Student: The target is the NADH:ubiquinone oxidoreductase 30kDa subunit domain-containing protein from Halarcobacter anaerophilus.

Target sequence: MEKIEVNIDEVKNKIKEFYKPDLWHFVCLNANDIEGTCKLQWIFSKYEEKENFTVFECDVAFNATVPTITDIIPSAIMSEMEIVDLFGLKIQTIKKGLYLDETSQQTPLKEKNGN

Starting minibinder: GRRRRRISYDFAVLAETPEEDYETLRRKAERRIEELRKFARRRGMRITRASIYELVSSDDPDSPVVQAEIEFEV

Predicted starting complex, target first:
């Protein structure tokens, strides 16, 4: 397992440079409470070798705003929504007609077409 | 007839301390699946399949990993 420590400000760019969708499976975004600090982990496994993990790690405060990677990896939306629900983290979302209303807790998987 | 959509979702649980073994990680994964059932209900989805399996990291056989594969139905 390769663990790559990153700053929250650089993680999106590092993932963009790293991610090749035919080589790497995005497994999930984890959020762990380690003595009051939130350890974020973006976990990737290699399709040809599922035991080959690469993990981008970042420590943040639980009130931090975390960049979304859904513009790079759309399947990350589920992990991002889960950690918001469980930990109350704030995810910087991309405001488009696909996202409805953050205050109503709607998911992008619901009807997304505008009126 | 009614059309149903299926969404695949994976997660992994990593050992954060040397004391965390596969049994500990499996229990953490099971708790997370129960939280995912609540999450699914709030969004009009349900979990139709959940599989948990144990992996060894390819470069560190003493670092246990538990991975879960989840299927949601909308």
């Amino acid at each position: 397992m390769e663990k790559i420590e990153v700053n929250i400000d650089e993680v999106k760019n590092k993932i963009k440079e790293f991610y090749k969708p035919d080589l790497w499976h995005f497994v999930c975004l984890n959020a762990n409470d380690i003595e009051g600090t939130c350890k974020l982990q973006w976990i990737f496994s290699k399709y040809e070798e599922k035991e080959n993990f690469t993990v981008f790690e970042c420590d943040v405060a639980f009130n931090a705003t975390v960049p979304t990677i859904t513009d790079i990896i759309p399947s990350a939306i589920m992990s991002e929504m889960e950690i918001v629900d469980l930990f109350g983290l704030k995810i910087q979302t991309i405001k488009k007609g696909l996202y409805l209303d953050e205050t109503s807790q709607q998911t992008p998987l619901k009807e997304k077409n505008g009126n | 007839g009614r059309r149903r959509r299926r969404i695949s979702y994976d997660f992994a649980v990593l050992a954060e301390t040397p004391e965390e073994d596969y049994e500990t990680l499996r229990r953490k994964a099971e708790r997370r699946i129960e939280e995912l059932r609540k999450f699914a209900r709030r969004r009009g989805m349900r979990i139709t399949r959940a599989s948990i399996y144990e992996l060894v990291s390819s470069d560190d056989p003493d670092s246990p990993v538990v991975q879960a594969e989840i299927e949601f139905e909308v």

Tutor: All structures and binding effects here come from prediction, with none measured in a laboratory.

Student: What does Leu14→Ile + Arg43→Gln + Glu69→Pro do to the starting binder?

Tutor: Predicted binding is about the same, so the start remains the current lead. On the binder's first strand, Ile14 covers target Met1, Ile43 and Val55, as leucine does. Helix residue 43 loses its salt bridge to target Asp85, and third-strand residue 69 loses its bridge to target Lys50. Both may be dispensable, though a new bridge from binder Arg3 to target Glu111 could compensate.

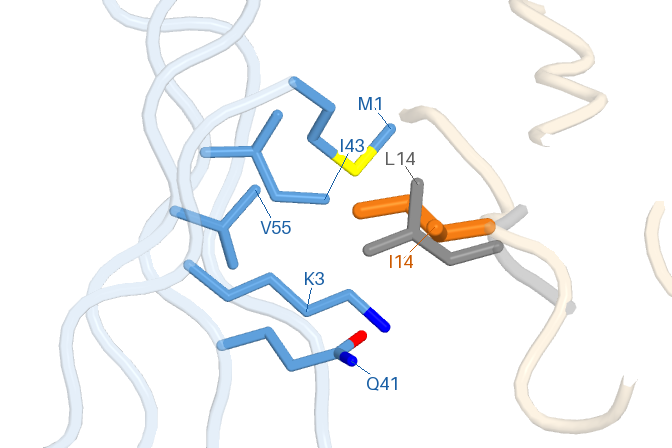
Leu14→Ile near target Met1, Ile43 and Val55, with the old side chain gray, the new one orange and target residues blue. In every panel, a dashed line is a polar contact in that particular model; a bond that most other predictions lack is treated as absent in the text.

Student: And Asp10→Glu + Ser58→Lys?

Tutor: This is a far better predicted binder and becomes the current lead. On the first strand, Glu10 keeps the hydrogen bond to target His25 and now also rests against His25 and Val27, plausibly thanks to its extra methylene. In the binder's loop, residue 58 loses its hydrogen bonds to target Glu51, and its neighbors lose theirs to target Met1. The contacts point toward Glu10, but neither replacement is tested alone.

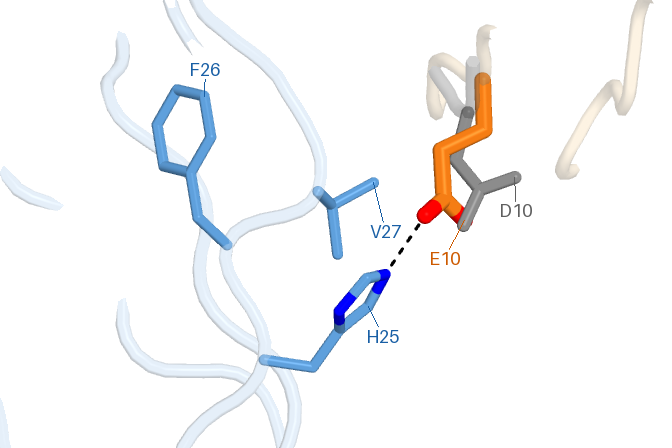
Asp10→Glu beside target His25, Phe26 and Val27.

Student: How does Ser8→Ile + Val13→Ala compare with that?

Tutor: The pair is computed to be unfavorable and is dropped. Neither first-strand position touches the target consistently, before or after, and binder Glu16 even gains a salt bridge to target Lys3. The contacts do not explain the decline.

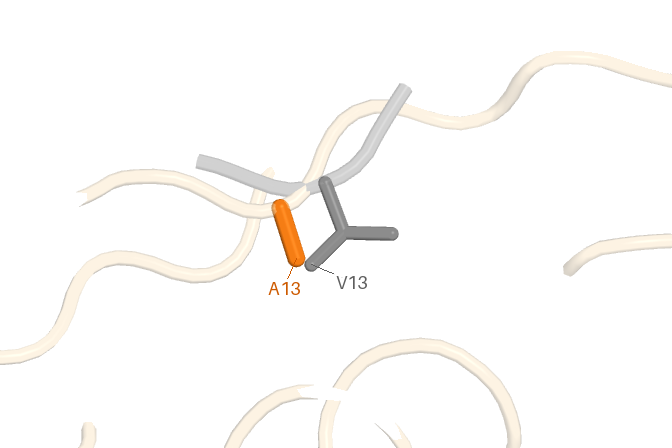
Val13→Ala, with no target residue close enough to draw.

Student: What about Asp60→Glu + Val65→Thr?

Tutor: Predicted binding hardly moves, and the current lead stays. Loop residue Asp60 only grazes target Met1, whereas the longer glutamate lies against it and hydrogen-bonds to its backbone. On the third strand, threonine has valine's branched shape and preserves the contact with target Phe53. The added hydrogen bond brings no evident net benefit.

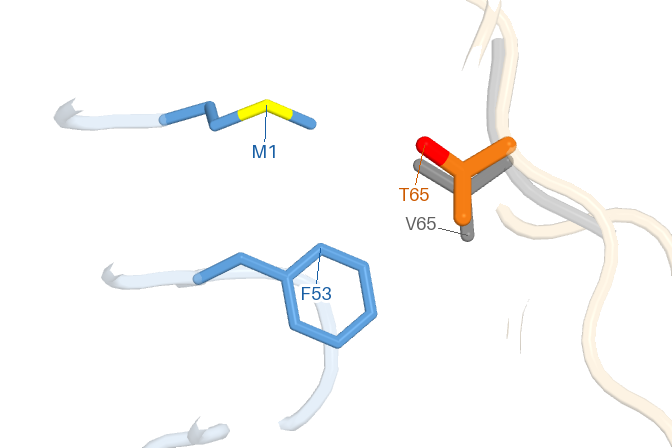
Val65→Thr with target Met1 and Phe53.

Student: What happens with Glu16→Pro + Glu35→Ala?

Tutor: It is a much poorer predicted binder, so neither is kept. Glu16, in the loop after the first strand, forms a salt bridge with target Lys39 and a hydrogen bond with target Gln41, despite lying near the negative target Glu57. Proline supplies neither, merely brushes target Ile34, and restricts the backbone. In the helix, Ala35 still meets target Leu86, which makes position 16 the likelier cause.

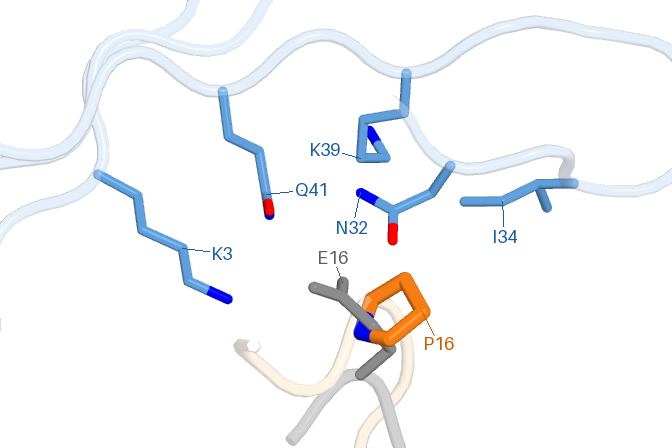
Glu16→Pro among target Lys3, Asn32, Ile34, Lys39 and Gln41.

Student: And Tyr9→Lys + Ala12→Val + Glu16→Pro?

Tutor: That is computed to be strongly unfavorable and is discarded. The binder cannot be placed reliably, so its new contacts are unknown. In the current lead, first-strand Tyr9 lies against target Met78, Ser79 and Glu82, hydrogen-bonding to the last two, while Ala12 makes a backbone hydrogen bond to target Asn30. Removing Tyr9 and Glu16 together may cost too much, and valine's own effect cannot be separated.

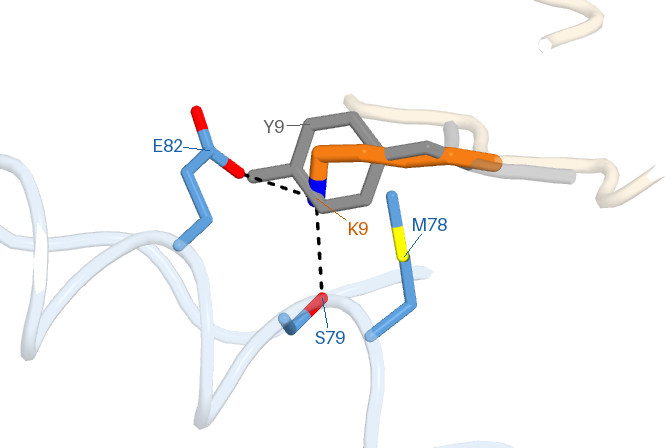
Tyr9→Lys with target Met78, Ser79 and Glu82.

Student: What does Ile7→Ser + Tyr9→Lys give?

Tutor: A far poorer predicted binder, which leaves the current lead in place. Lys9 still reaches target Met78, hydrogen-bonds to Ser79 and forms a salt bridge with Glu82, but it no longer fits snugly against those last two. Nearby, Ser7 gives up isoleucine's contact with target Met78. A charge pair apparently cannot make up for the lost ring and nonpolar surface.

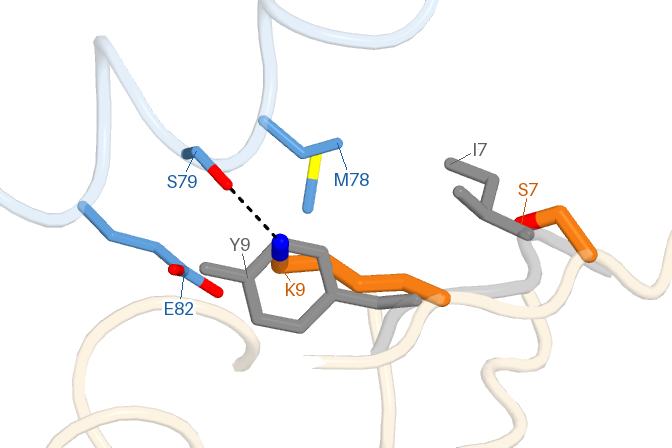
Ile7→Ser + Tyr9→Lys beside target Met78, Ser79 and Glu82.

Student: How about Val13→Ala + Glu35→Gly?

Tutor: This is computed to be favorable, and both enter the current lead. Residue 13 still has no lasting target contact. Gly35 retains only a glancing touch on target Leu86, while binder Arg32, about a helical turn away, gains a hydrogen bond to the backbone of target Leu29. Removing a negative charge near the target's acidic helix might help, but that is an inference. Ala13 also appears in a poorer design, so its own effect is unclear.

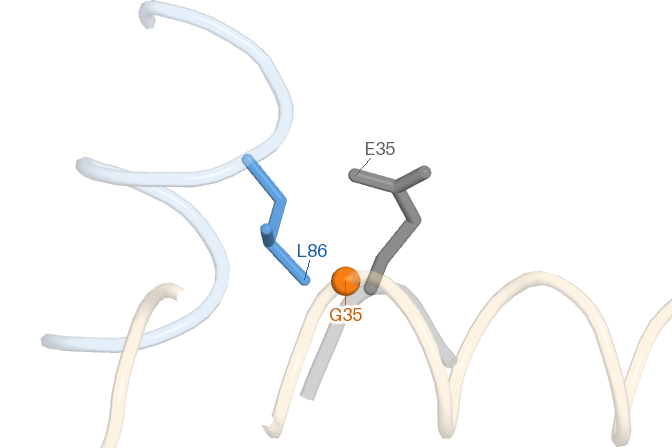
Glu35→Gly next to target Leu86.

Student: What comes of Ser57→Asp + Phe72→Tyr?

Tutor: The result is a poorer predicted binder, and it is set aside. Loop residue 57 moves from target Glu51 to target Met1, hydrogen-bonding to its backbone. On the third strand, Tyr72 meets target Met78 just as phenylalanine does. An extra negative charge near the target's acidic loop could be costly, as could the added hydroxyl, but the contacts do not settle it.

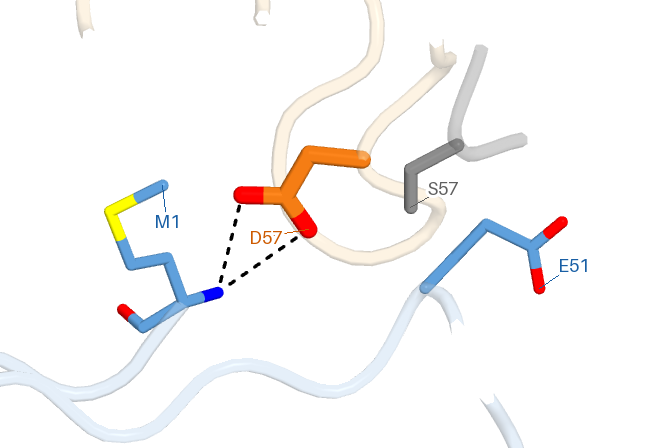
Ser57→Asp with target Met1 and Glu51.

Student: And Leu14→Tyr + Arg43→Lys?

Tutor: Those are computed to be highly unfavorable and are not retained. Tyr14 keeps leucine's partners, extends to target Lys3 and Gln41, and hydrogen-bonds to target Gln41 and Glu57. However, Lys43 lacks the salt bridge to target Asp85, binder Arg32 loses its bond to target Leu29, and binder Phe39 leaves target Met78. Since the design with Gln43 tolerates losing that bridge, I suspect the bulky ring shifts the binder's seating.

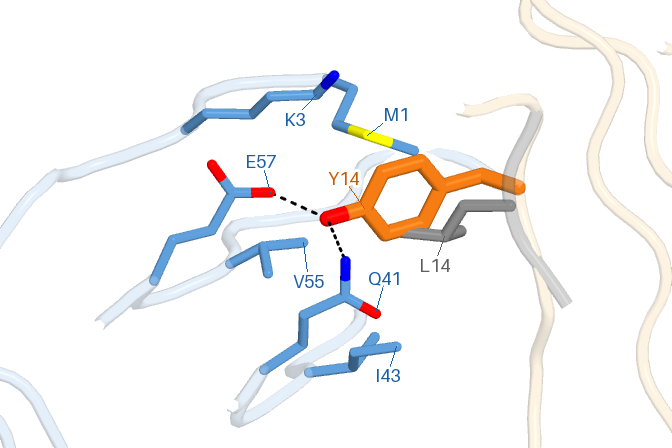
Leu14→Tyr near target Met1, Lys3, Gln41, Ile43, Val55 and Glu57, with the old binder overlaid on the new pose.

Student: How does Tyr9→Ile + Gln67→Asn fare?

Tutor: It is a much poorer predicted binder and goes no further. Ile9 holds on to target Met78 but loses Ser79 and Glu82, having no hydroxyl and less reach. Third-strand residue 67 only skims the target with either side chain. Together with the lysine designs, this suggests position 9 needs both tyrosine's ring and its polar tip.

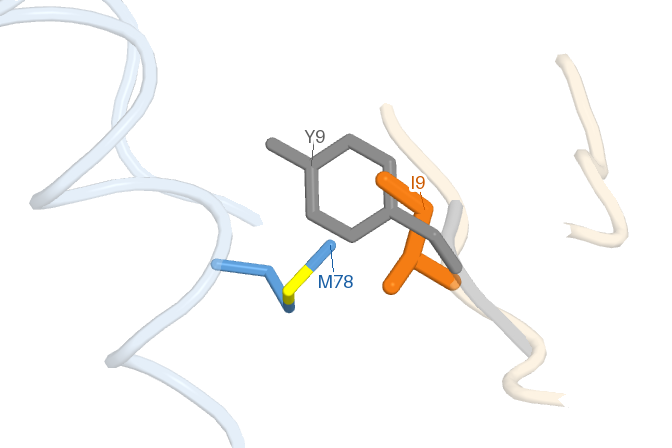
Tyr9→Ile beside target Met78, with the old binder overlaid on the new pose.

Student: What about Glu10→Lys + Leu55→Glu + Phe72→Arg?

Tutor: The combination is computed to be very unfavorable and is rejected. No trustworthy binding arrangement emerges. It reverses the charge facing target His25 and puts charges where second-strand Leu55 meets target Phe53 and where Phe72 meets target Met78. Burying charges against nonpolar groups is generally costly, though any of these replacements could be responsible.

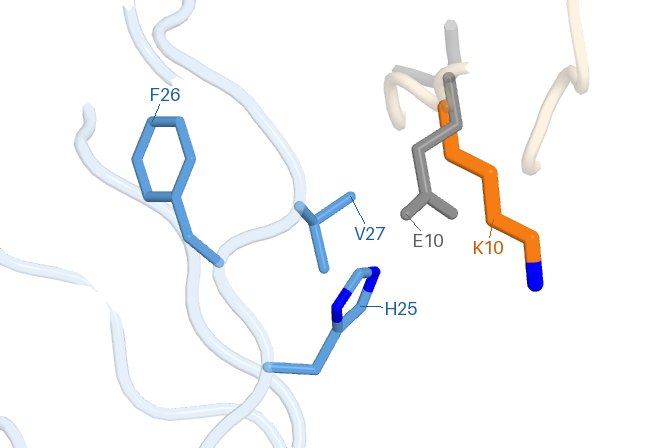
Glu10→Lys by target His25, Phe26 and Val27, with the variant overlaid on the earlier design's pose.

Student: And Arg43→His + Asp60→Glu?

Tutor: Predicted binding is essentially unchanged, so the current lead stands. His43 stays against target Met81 and exchanges the salt bridge with target Asp85 for a hydrogen bond. Glu60 again bonds to the backbone of target Met1 without an overall gain. Position 43 seems not to require arginine.

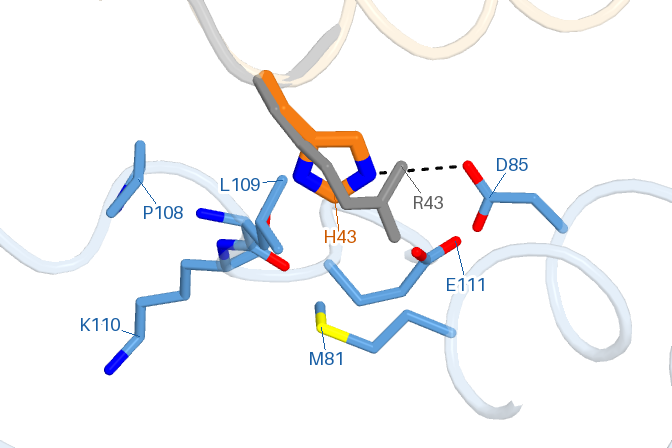
Arg43→His near target Met81, Asp85 and Pro108 through Glu111, with the old binder overlaid on the new pose.

Student: What is the effect of Gly35→Phe + Arg42→Tyr?

Tutor: These helix replacements are computed to be unfavorable and are left out. Phe35 spreads across target Glu82, Asp85 and Leu86, while Tyr42 gives up arginine's salt bridge to target Asp85 and meets target Gln105 and Leu109 instead. This acidic surface probably suits a positive partner better than aromatic rings, although the two effects are entangled.

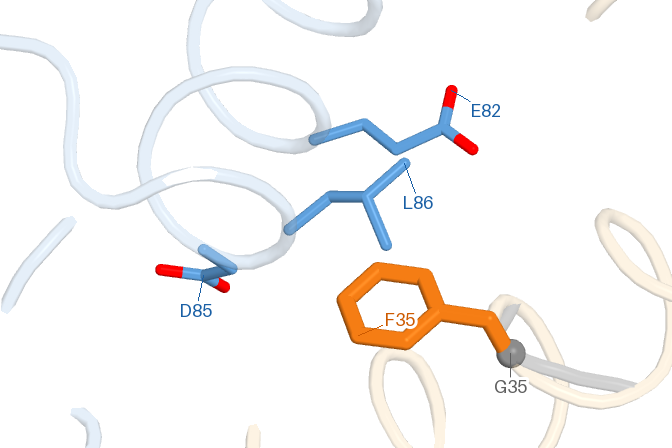
Gly35→Phe by target Glu82, Asp85 and Leu86, with the old binder overlaid on the new pose.

Student: How about Ala12→Val + Thr17→Leu + Ser57→Ala?

Tutor: That makes a better predicted binder, now the current lead. Val12 keeps the backbone hydrogen bond to target Asn30 and adds nonpolar contact with target Val27, Ile43 and Phe53, although binder Leu14 loses target Val55. Loop residue 17 stays clear of the target. Ala57 shifts from target Glu51 to Met1, while binder Lys58 gains a salt bridge to target Glu49 and a backbone hydrogen bond with Glu51. Either the filled nonpolar patch or the resettled loop could explain the gain.

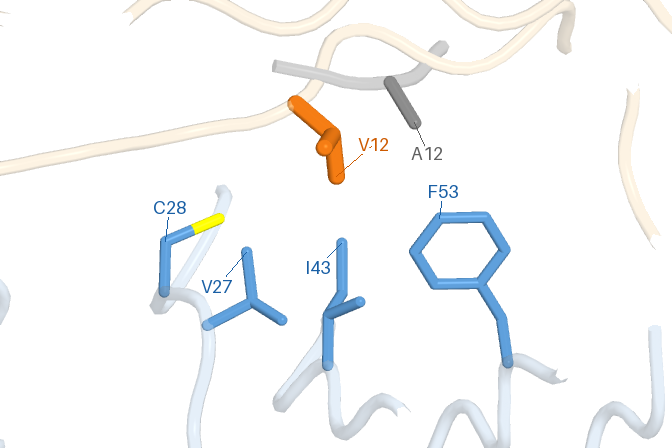
Ala12→Val among target Val27, Cys28, Ile43 and Phe53.

Student: And Leu14→Ala + Lys58→Val?

Tutor: This is a far poorer predicted binder, so the current lead holds. Ala14 still touches target Met1 but falls short of target Ile43. Val58 preserves the backbone bond to target Glu51, yet loses the salt bridge to Glu49 and the contact with Asn52. Both losses may contribute.

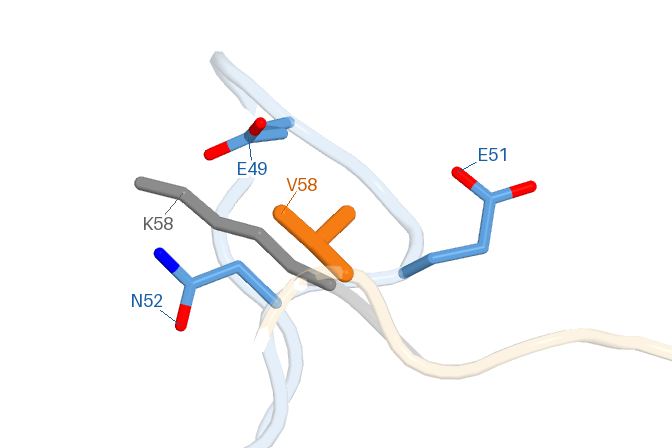
Lys58→Val beside target Glu49, Glu51 and Asn52.

Student: Which design is best overall?

Tutor: The current lead, a far better predicted binder than the start, with a confidently modelled interface. It carries Asp10→Glu + Ala12→Val + Val13→Ala + Thr17→Leu + Glu35→Gly + Ser57→Ala + Ser58→Lys.

Final sequence: GRRRRRISYEFVALAELPEEDYETLRRKAERRIEGLRKFARRRGMRITRASIYELVAKDDPDSPVVQAEIEFEV

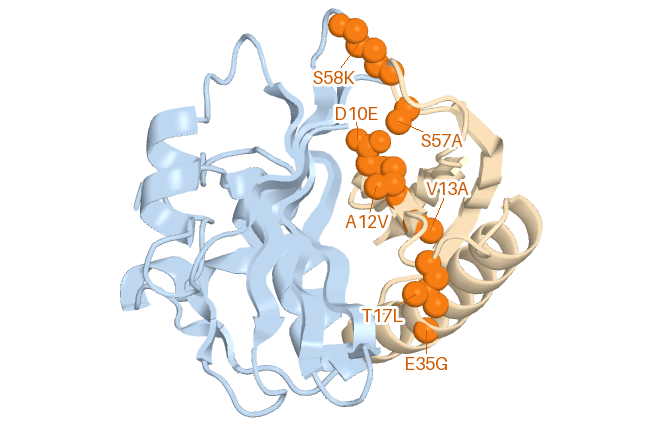
The whole final complex, with the target pale blue, the binder pale orange and side chains that differ from the start as orange spheres.

Student: So what does this target want from a binder?

Tutor: Since replacements come in groups, individual preferences are inferred. Along the binder's first strand, the predictions favor tyrosine at 9 for target Met78, Ser79 and Glu82, glutamate at 10 for target His25 and Val27, valine at 12 for the nonpolar patch around target Ile43, and leucine or isoleucine at 14. Just beyond, they favor Glu16 for target Lys39 and Gln41.

Facing the target's acidic helix, the favored binder keeps Arg32 and Arg42 for target Glu82 and Asp85, Phe39 against target Met78 and Met81, and glycine at 35, while position 43 is more forgiving. Its loop offers Ala57 to target Met1 and Lys58 to target Glu49. Binder Leu55 and Phe72 give nonpolar cover to target Phe53 and Met78.

The predictions argue against replacing Tyr9, putting proline at 16, making residue 14 tiny or aromatic, and placing charges against the nonpolar patches. They also give no reason to pursue extra contacts at the expense of the existing fit.